Side-chain swaps in a nanobody against a response regulator

The target, a response regulator transcription factor: MNGLLIDDDEVYARVLQRSLERRGLALRVAHNAHDALDLAQASPPDFALVDLKLGGESGLNLIAPLRALRADMRIILVTGYASVATAVEAIKRGADNYLPKPVTAAALLRALHDEAPLEEAETMTPLSRLEWEHIQQAMQACDGNVSAAARLLGMHRRSLQRKLAKRPGPERRLGEADA

The starting binder, a 126-residue nanobody: QVQLVESGGGLVQAGGSLRLSCAASGLTERTLFLAWFRRAPGKEREFVAAILVSLDHPYYADSVKGRFTISRDHAKNTVSLQMNSLRPEDTAVYYCAALLRGGRLADLLGGRADYWGQGTRVTVSA

Here is the predicted structure of the unmutated complex.
């Protein structure tokens, strides 16, 4: 099985490439979107690992053109910043799966075979966690500017400040949202 | 609805240059490629070049690579084909085309697209 890793972090890419090659997965590496498309056109891979951030471009923009090169390509979006909105957008653009960084060979192999995570009881996102992730995405979009993020979210700045002070936990917060 | 209108065709001497333009209206987020095709007298329509709308990444037929350049003007919603070092065998009607998401690059290479323009004639004299 031949893969294409698209990630501008050369050190991370080399480490992951070597790890997967030990598991019998040949992996080519591209560090930007245009080189990735050139490599994929020359030899369409069986799977692609697409980093969300590629210097000046979003990895989301690569999903559709990679799918256009090979219909059965397994396209996995990889990012250090997971959010429900980003995952939904990736699936809408044709990605097969979505993995947080750092990617392990085991997690990748499960994603390539469409296997569900083993922690099924922990895979559901509680409503307070969805709100928290939406808030974090807005803060990232506004470069940490609370007033701008509040306007983007449609709430008063004071309300956002209160929510930022109350980070929800994973399990213990399923019924404890501080709304 | 997507509408494609070509312009810039004409008569040019061998070795010369010509720039074709395609005004593209009605494009949506679902448009994956804009492309140029050509049909020479007595021949089938063939792929010339395509540009990936989201990233402006170009694709070329081998016969034109290095001589032709596809590009977009985002402000004017146009796609252009700069044709340099023209040869008599480049004589054809040139068509602008669009392929929506769900299509593949292989569809373009096989002469298929979702929307077509009316074409503009290019004649290259010896």
């Amino acid at each position: 099985m031949n893969g294409l890793l698209i990630d501008d972090d050369e050190v991370y890419a080399r480490v992951l490439q070597r790890s997967l090659e030990r598991r019998g997965l040949a992996l080519r590496v591209a560090h930007n979107a245009h080189d990735a498309l050139d490599l994929a056109q020359a030899s369409p891979p069986d799977f692609a690992l697409v980093d969300l951030k590629l210097g000046g471009e979003s990895g989301l923009n690569l999903i559709a053109p990679l799918r256009a090169l090979r219909a059965d390509m397994r396209i996995i979006l990889v990012t250090g910043y997971a959010s429900v909105a980003t995952a939904v957008e990736a699936i809408k653009r044709g990605a097969d799966n979505y993995l947080p960084k750092p990617v392990t060979a085991a997690a990748l192999l499960r994603a390539l075979h469409d296997e569900a995570p083993l922690e099924e009881a922990e895979t559901m996102t509680p409503l307070s966690r969805l709100e928290w992730e939406h808030i974090q995405q807005a803060m990232q979009a506004c470069d940490g500017n609370v007033s701008a993020a509040a306007r983007l979210l449609g709430m008063h700045r004071r309300s956002l400040q209160r929510k930022l002070a109350k980070r929800p936990g994973p399990e213990r917060r399923l019924g404890e949202a501080d709304a | 609805q997507v509408q494609l209108v070509e312009s810039g065709g004409g008569l040019v001497q061998a070795g010369g240059s010509l720039r074709l333009s395609c005004a593209a209206s009605g494009l949506t987020e679902r448009t994956l490629f804009l492309a140029w095709f050509r049909r020479a007298p007595g021949k089938e329509r063939e792929f010339v070049a395509a540009i990936l709308v989201s990233l402006d990444h170009p694709y070329y037929a081998d016969s034109v690579k290095g001589r032709f350049t596809i590009s977009r003007d985002h402000a004017k919603n146009t796609v252009s084909l700069q044709m340099n070092s023209l040869r008599p065998e480049d004589t054809a009607v040139y068509y602008c085309a669009a392929l929506l998401r769900g299509g593949r690059l292989a569809d373009l290479l096989g002469g298929r697209a979702d929307y077509w323009g009316q074409g503009t004639r290019v004649t290259v004299s010896a």

The site was a mostly helical patch of the target. One stretch supplied His34, Leu37, Asp38 and Gln41. Another, from Asn61 to Ala71, offered the small nonpolar side chains of Ala64, Pro65 and Ala68, along with Leu69. All three of the nanobody's CDR loops reached this patch, and its His57, in CDR2, hydrogen-bonded to the target's His34 and Asp38.

Residues are numbered sequentially along each chain, not by an antibody scheme. All structures and binding outcomes here were computed rather than measured. Each trial was built on, and compared with, the best design so far, called the template.

Trial 1. Following L32I, the target was predicted to be bound less well than by the template. Leu32, in CDR1, had rested against the target's Ala64, and with isoleucine there the binder had no reliable placement. The two side chains are equal in size, so moving the branch closer to the backbone may have spoiled the fit. Leu32 stayed.

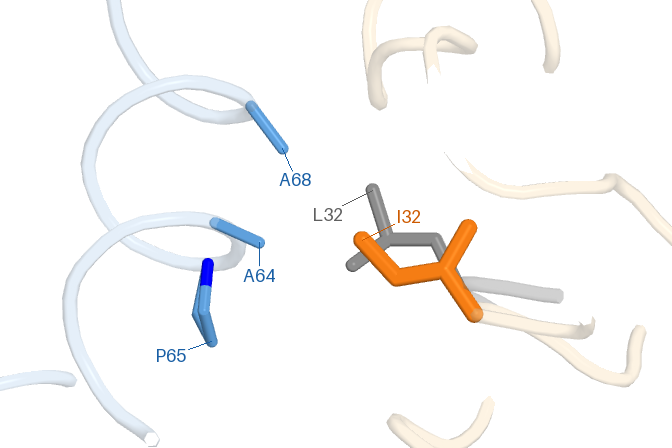
The L32I swap, with the old side chain in gray, the new one in orange, and the target's Ala64, Pro65 and Ala68 in blue. Each close-up shows one of several predicted models, with close polar atoms joined by dashes; a bond that most other predictions lack is treated as absent in the text.

Trial 2. Predicted affinity for the L52Y variant went down. Leu52, in CDR2, had made a nonpolar contact with the ring of the target's Pro65. The variant's position was too uncertain to assign new contacts, but a longer, rigid tyrosine may have needed more room than was available. The swap was dropped.

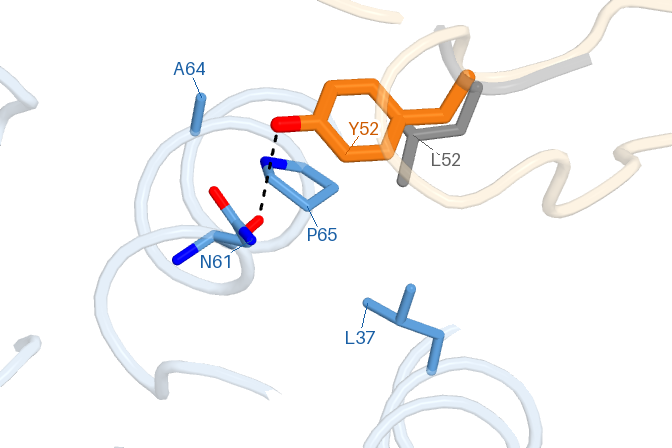
L52Y, shown with the target's Leu37, Asn61, Ala64 and Pro65.

Trial 3. Modelled binding for the L105K variant showed a loss relative to the template. Leu105, in CDR3, had lain against the target's Gln41 and Leu69 while its backbone hydrogen-bonded to that of Ala68. No convincing complex emerged with lysine, plausibly because a charged tip is costly to pull out of water and place beside a leucine. Leu105 was kept.

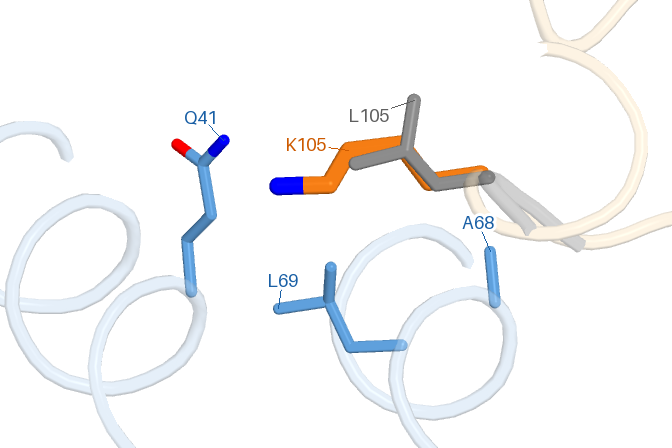
L105K laid onto the template's pose, with the target's Gln41, Ala68 and Leu69.

Trial 4. After L52W, the nanobody was expected to hold the target more weakly than the template did. Leucine's contact with the target's Pro65 again gave way to an uncertain binding arrangement. Tryptophan and tyrosine had both lost here, suggesting that a large aromatic ring was a poor match for the space. The template was unchanged.

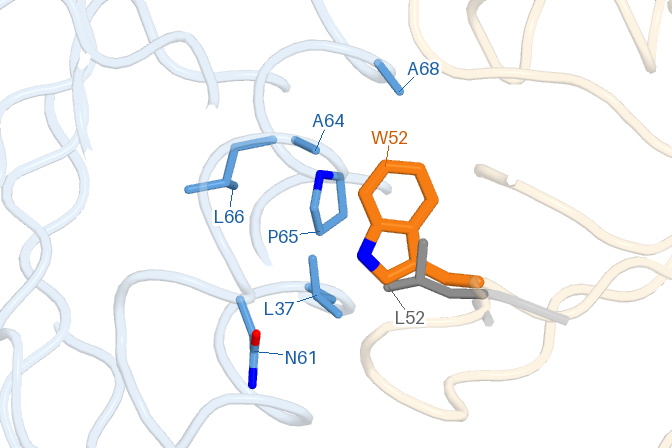
L52W laid onto the template's pose, with target residues including Leu37, Asn61 and Pro65.

Trial 5. Predicted affinity went up with R101V. Arg101, in CDR3, had sat close to the target's Arg93, putting two positive charges together. Valine made no consistent contact with the target in this variant, so the gain probably came from relieving that repulsion. R101V entered the template.

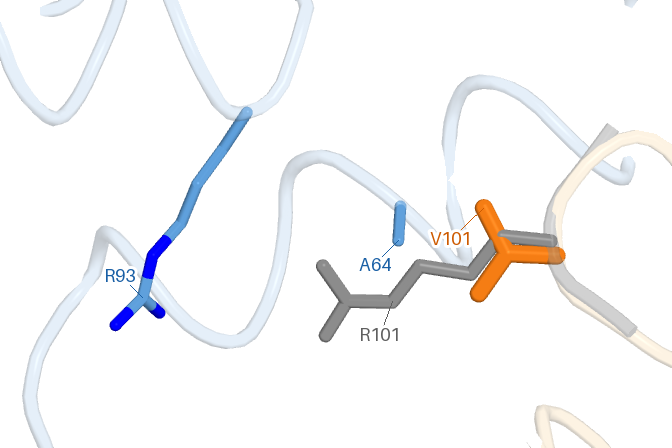
R101V, shown with the target's Ala64 and Arg93.

Trial 6. For Y59H, computed binding showed a large loss against the new template. Tyr59, in CDR2, had leaned on the target's Gln41, whereas the histidine variant could not be placed with confidence. Histidine's smaller, more polar ring may have covered that surface too poorly. Tyr59 remained.

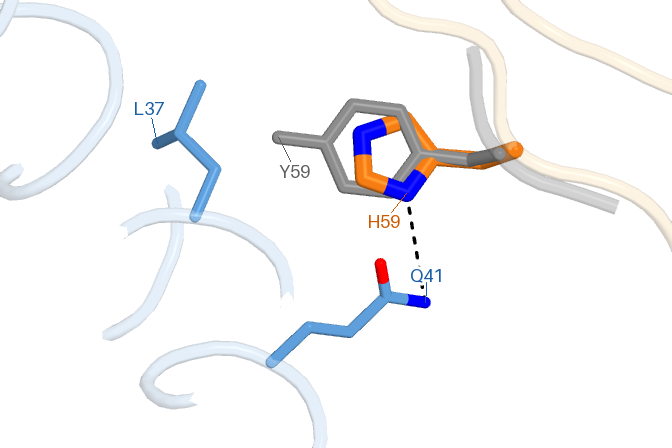
Y59H, shown with the target's Leu37 and Gln41.

Trial 7. Following Y59Q, the target was predicted to be bound far worse than by the template. Glutamine could in principle hydrogen-bond to the target's Gln41, but no dependable arrangement replaced the tyrosine contact. Together with the histidine result, this suggested that tyrosine's size and broad face mattered, and that a polar group alone was no substitute. The swap was discarded.

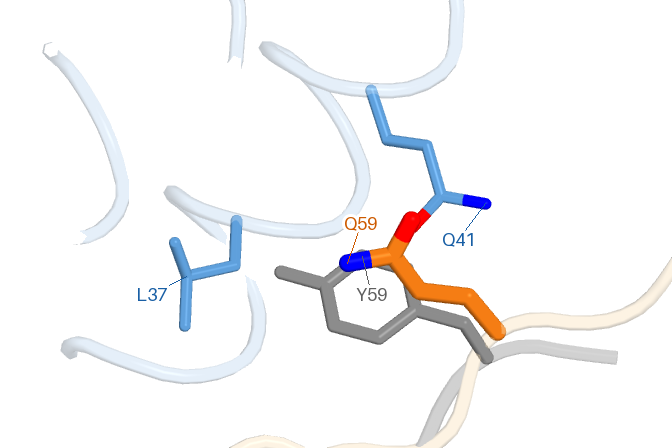
Y59Q, shown with the target's Leu37 and Gln41.

Trial 8. Predicted affinity for the R104K variant fell sharply. Arg104, in CDR3, had lain across the target's Ala68 and Ala71, and lysine left the complex poorly defined. Both residues are positive, so net charge could not explain the difference. Lysine's compact charged tip may have suited these alanines less than arginine's flat, spread-out one. The swap was not kept.

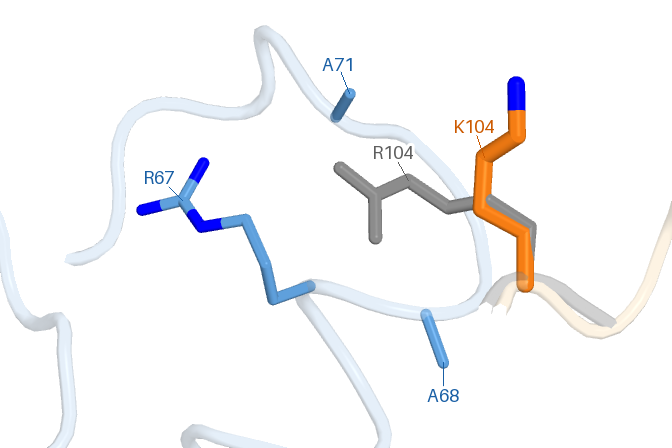
R104K, shown with the target's Arg67, Ala68 and Ala71.

Trial 9. With F33V and Y59F made together, modelled binding came out far below the template's. Phe33, in CDR1, had only grazed the target's Ala68, while Tyr59 had rested on Gln41. Neither replacement could be reliably located on the target. One swap removed a ring and the other a hydroxyl, and either or both could have been responsible. Both were dropped.

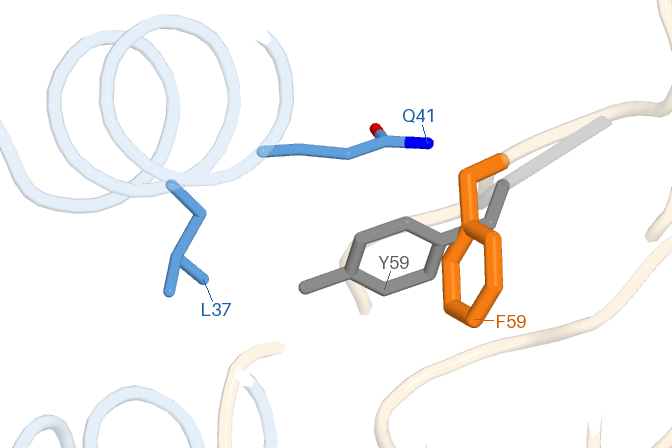
Y59F laid onto the template's pose, with the target's Leu37 and Gln41.

Trial 10. After R104Q, the nanobody was expected to bind the target better than the template did. Where arginine had touched the target's Ala68 and Ala71, glutamine kept the Ala68 contact and added a hydrogen bond to the backbone of Arg67. That bond may have helped, as may removing a positive charge near a target arginine. R104Q joined R101V in the template.

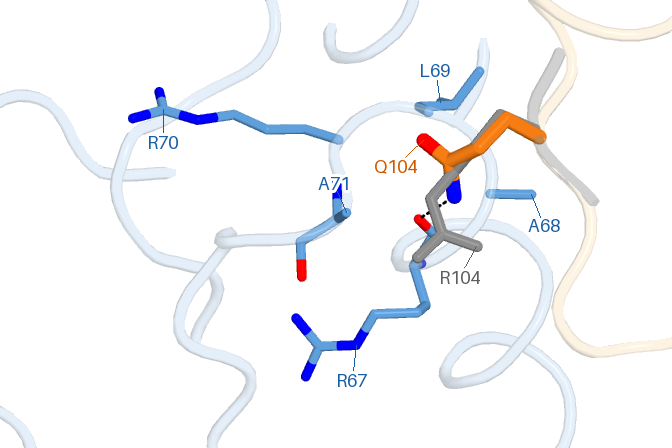
R104Q, shown with the target's stretch from Arg67 to Ala71.

Trial 11. Predicted affinity dropped steeply with L32Y. In this template Leu32 had touched both Ala64 and Pro65 of the target, and tyrosine yielded no trustworthy model of the complex. Its bulky ring may have crowded the helix. Since isoleucine had also lost, the position seemed sensitive to shape as well as size, and leucine stayed.

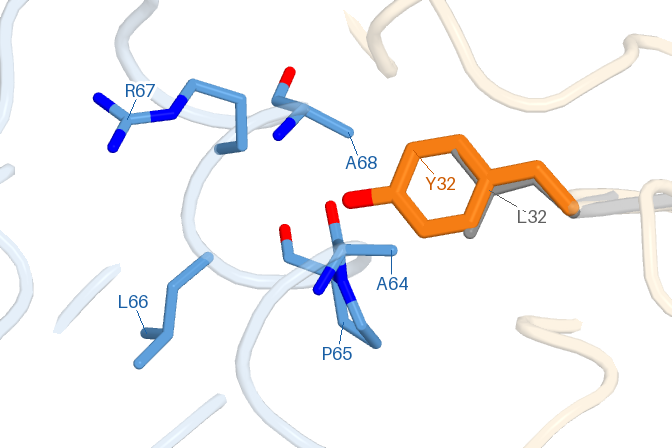
L32Y laid onto the template's pose, with the target's stretch from Ala64 to Ala68.

Trial 12. For S54W, the computed result was a loss of binding relative to the template. Ser54, in CDR2, had just brushed the target's Asn61 and Pro65. Tryptophan pressed against both and reached Ala64, while the binder's neighbouring Leu55 lost its contact with the target's Glu57. These changes did not clearly explain the loss, but they showed that fuller contact at one position need not improve a design. Ser54 was retained.

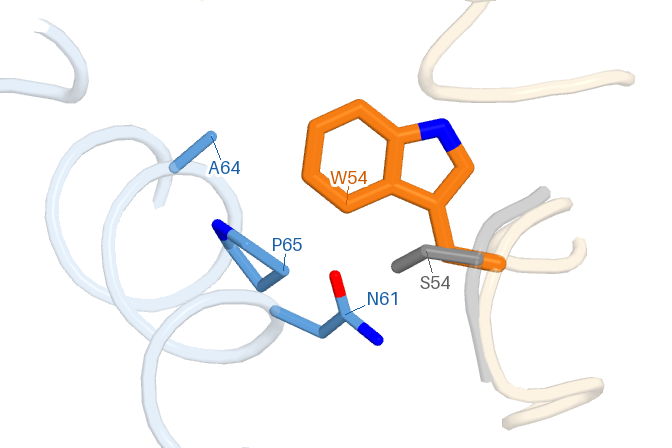
S54W, shown with the target's Asn61, Ala64 and Pro65.

Trial 13. Following L109E, the target was predicted to be bound better than by the template. Neither leucine nor glutamate at this CDR3 position made a lasting contact with the target, and the binder's Leu55 lost touch with the target's Glu57 here too. The contacts therefore did not account for the gain, though an indirect effect on loop shape or overall charge was possible. L109E was carried forward.

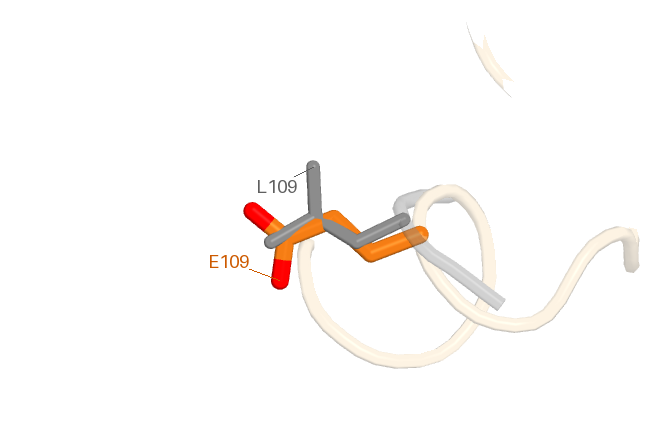
L109E, with no target residue near enough to be drawn.

Trial 14. Predicted affinity rose for the variant combining L52I and Q104L. Ile52 kept leucine's contact with the target's Pro65 and also reached Leu37. Leu104 gave up glutamine's hydrogen bond to the target's Arg67 backbone but still covered Ala68 and Ala71. Elsewhere, the binder's Leu55 gained contacts with the target's Asn61 and Leu62. A better nonpolar fit was a likely reason, although neither swap could be credited alone. Both entered the template.

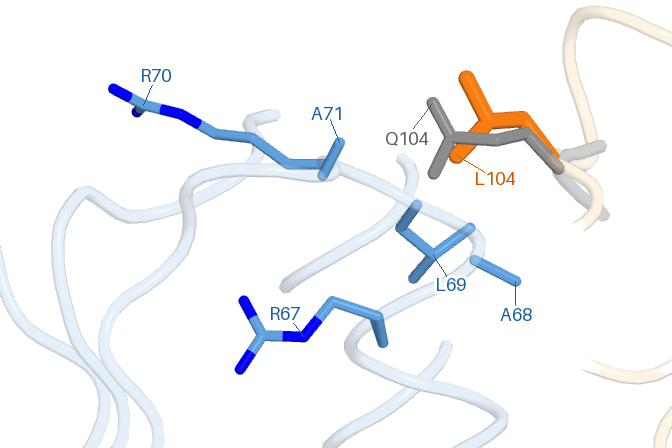
Q104L, shown with the target's stretch from Arg67 to Ala71.

Trial 15. Modelled binding for L104V showed a loss against the template. Leucine had spanned the target's Ala68 and Ala71, but valine reached only Ala68, and the binder's Val101 lost a contact it had by then formed with the target's Ala64. Valine is nonpolar too, so its shorter reach was the likely drawback. Leu104 stayed.

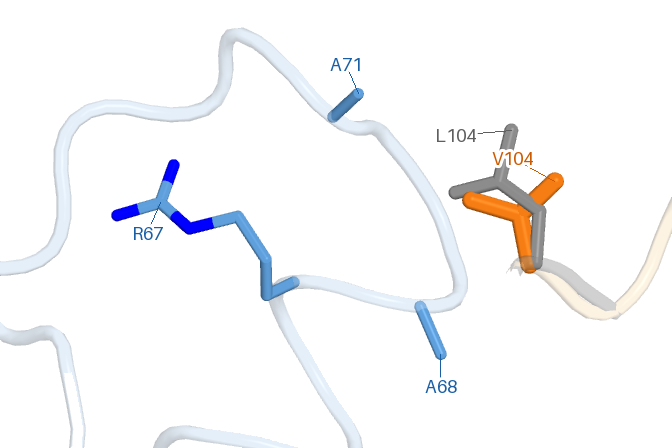
L104V, shown with the target's Arg67, Ala68 and Ala71.

The best design overall came from trial 14. It differed from the start by L52I, R101V, R104L and L109E, its interface was modelled with confidence, and it was predicted to bind far better than the starting nanobody.

Its sequence: QVQLVESGGGLVQAGGSLRLSCAASGLTERTLFLAWFRRAPGKEREFVAAIIVSLDHPYYADSVKGRFTISRDHAKNTVSLQMNSLRPEDTAVYYCAALLVGGLLADLEGGRADYWGQGTRVTVSA

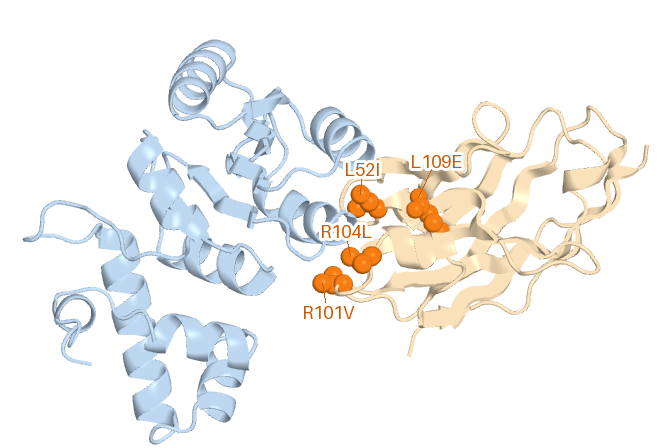
The whole final complex, with the target in pale blue, the binder in pale orange, and the side chains that differ from the start as orange spheres.

For this target, the predictions favored medium-sized nonpolar side chains over the patch of alanines, proline and leucines. The binder's Leu32 covered the target's Ala64 and Pro65, Ile52 bridged Leu37 and Pro65, and Leu55 met Asn61 and Leu62. In CDR3, Leu104 spanned the target's Ala68 and Ala71, while Leu105 rested on Leu69 and made a backbone hydrogen bond to Ala68. Rings completed the interface: the binder's Tyr59 lay on the target's Gln41 and Leu69, Phe33 touched Ala68, and His57 hydrogen-bonded to His34 and Asp38. His57 and Leu55 were never varied, and Phe33 never alone, so their roles were inferred from the modelled contacts.

The predictions also favored a neutral residue at binder position 101, near the target's Arg93, an uncharged side chain with enough reach at 104, and, for unclear reasons, glutamate at 109. They weighed against large aromatic rings at 32, 52 and 54, isoleucine at 32, smaller polar residues at 59, valine at 104, and lysine at either 104 or 105.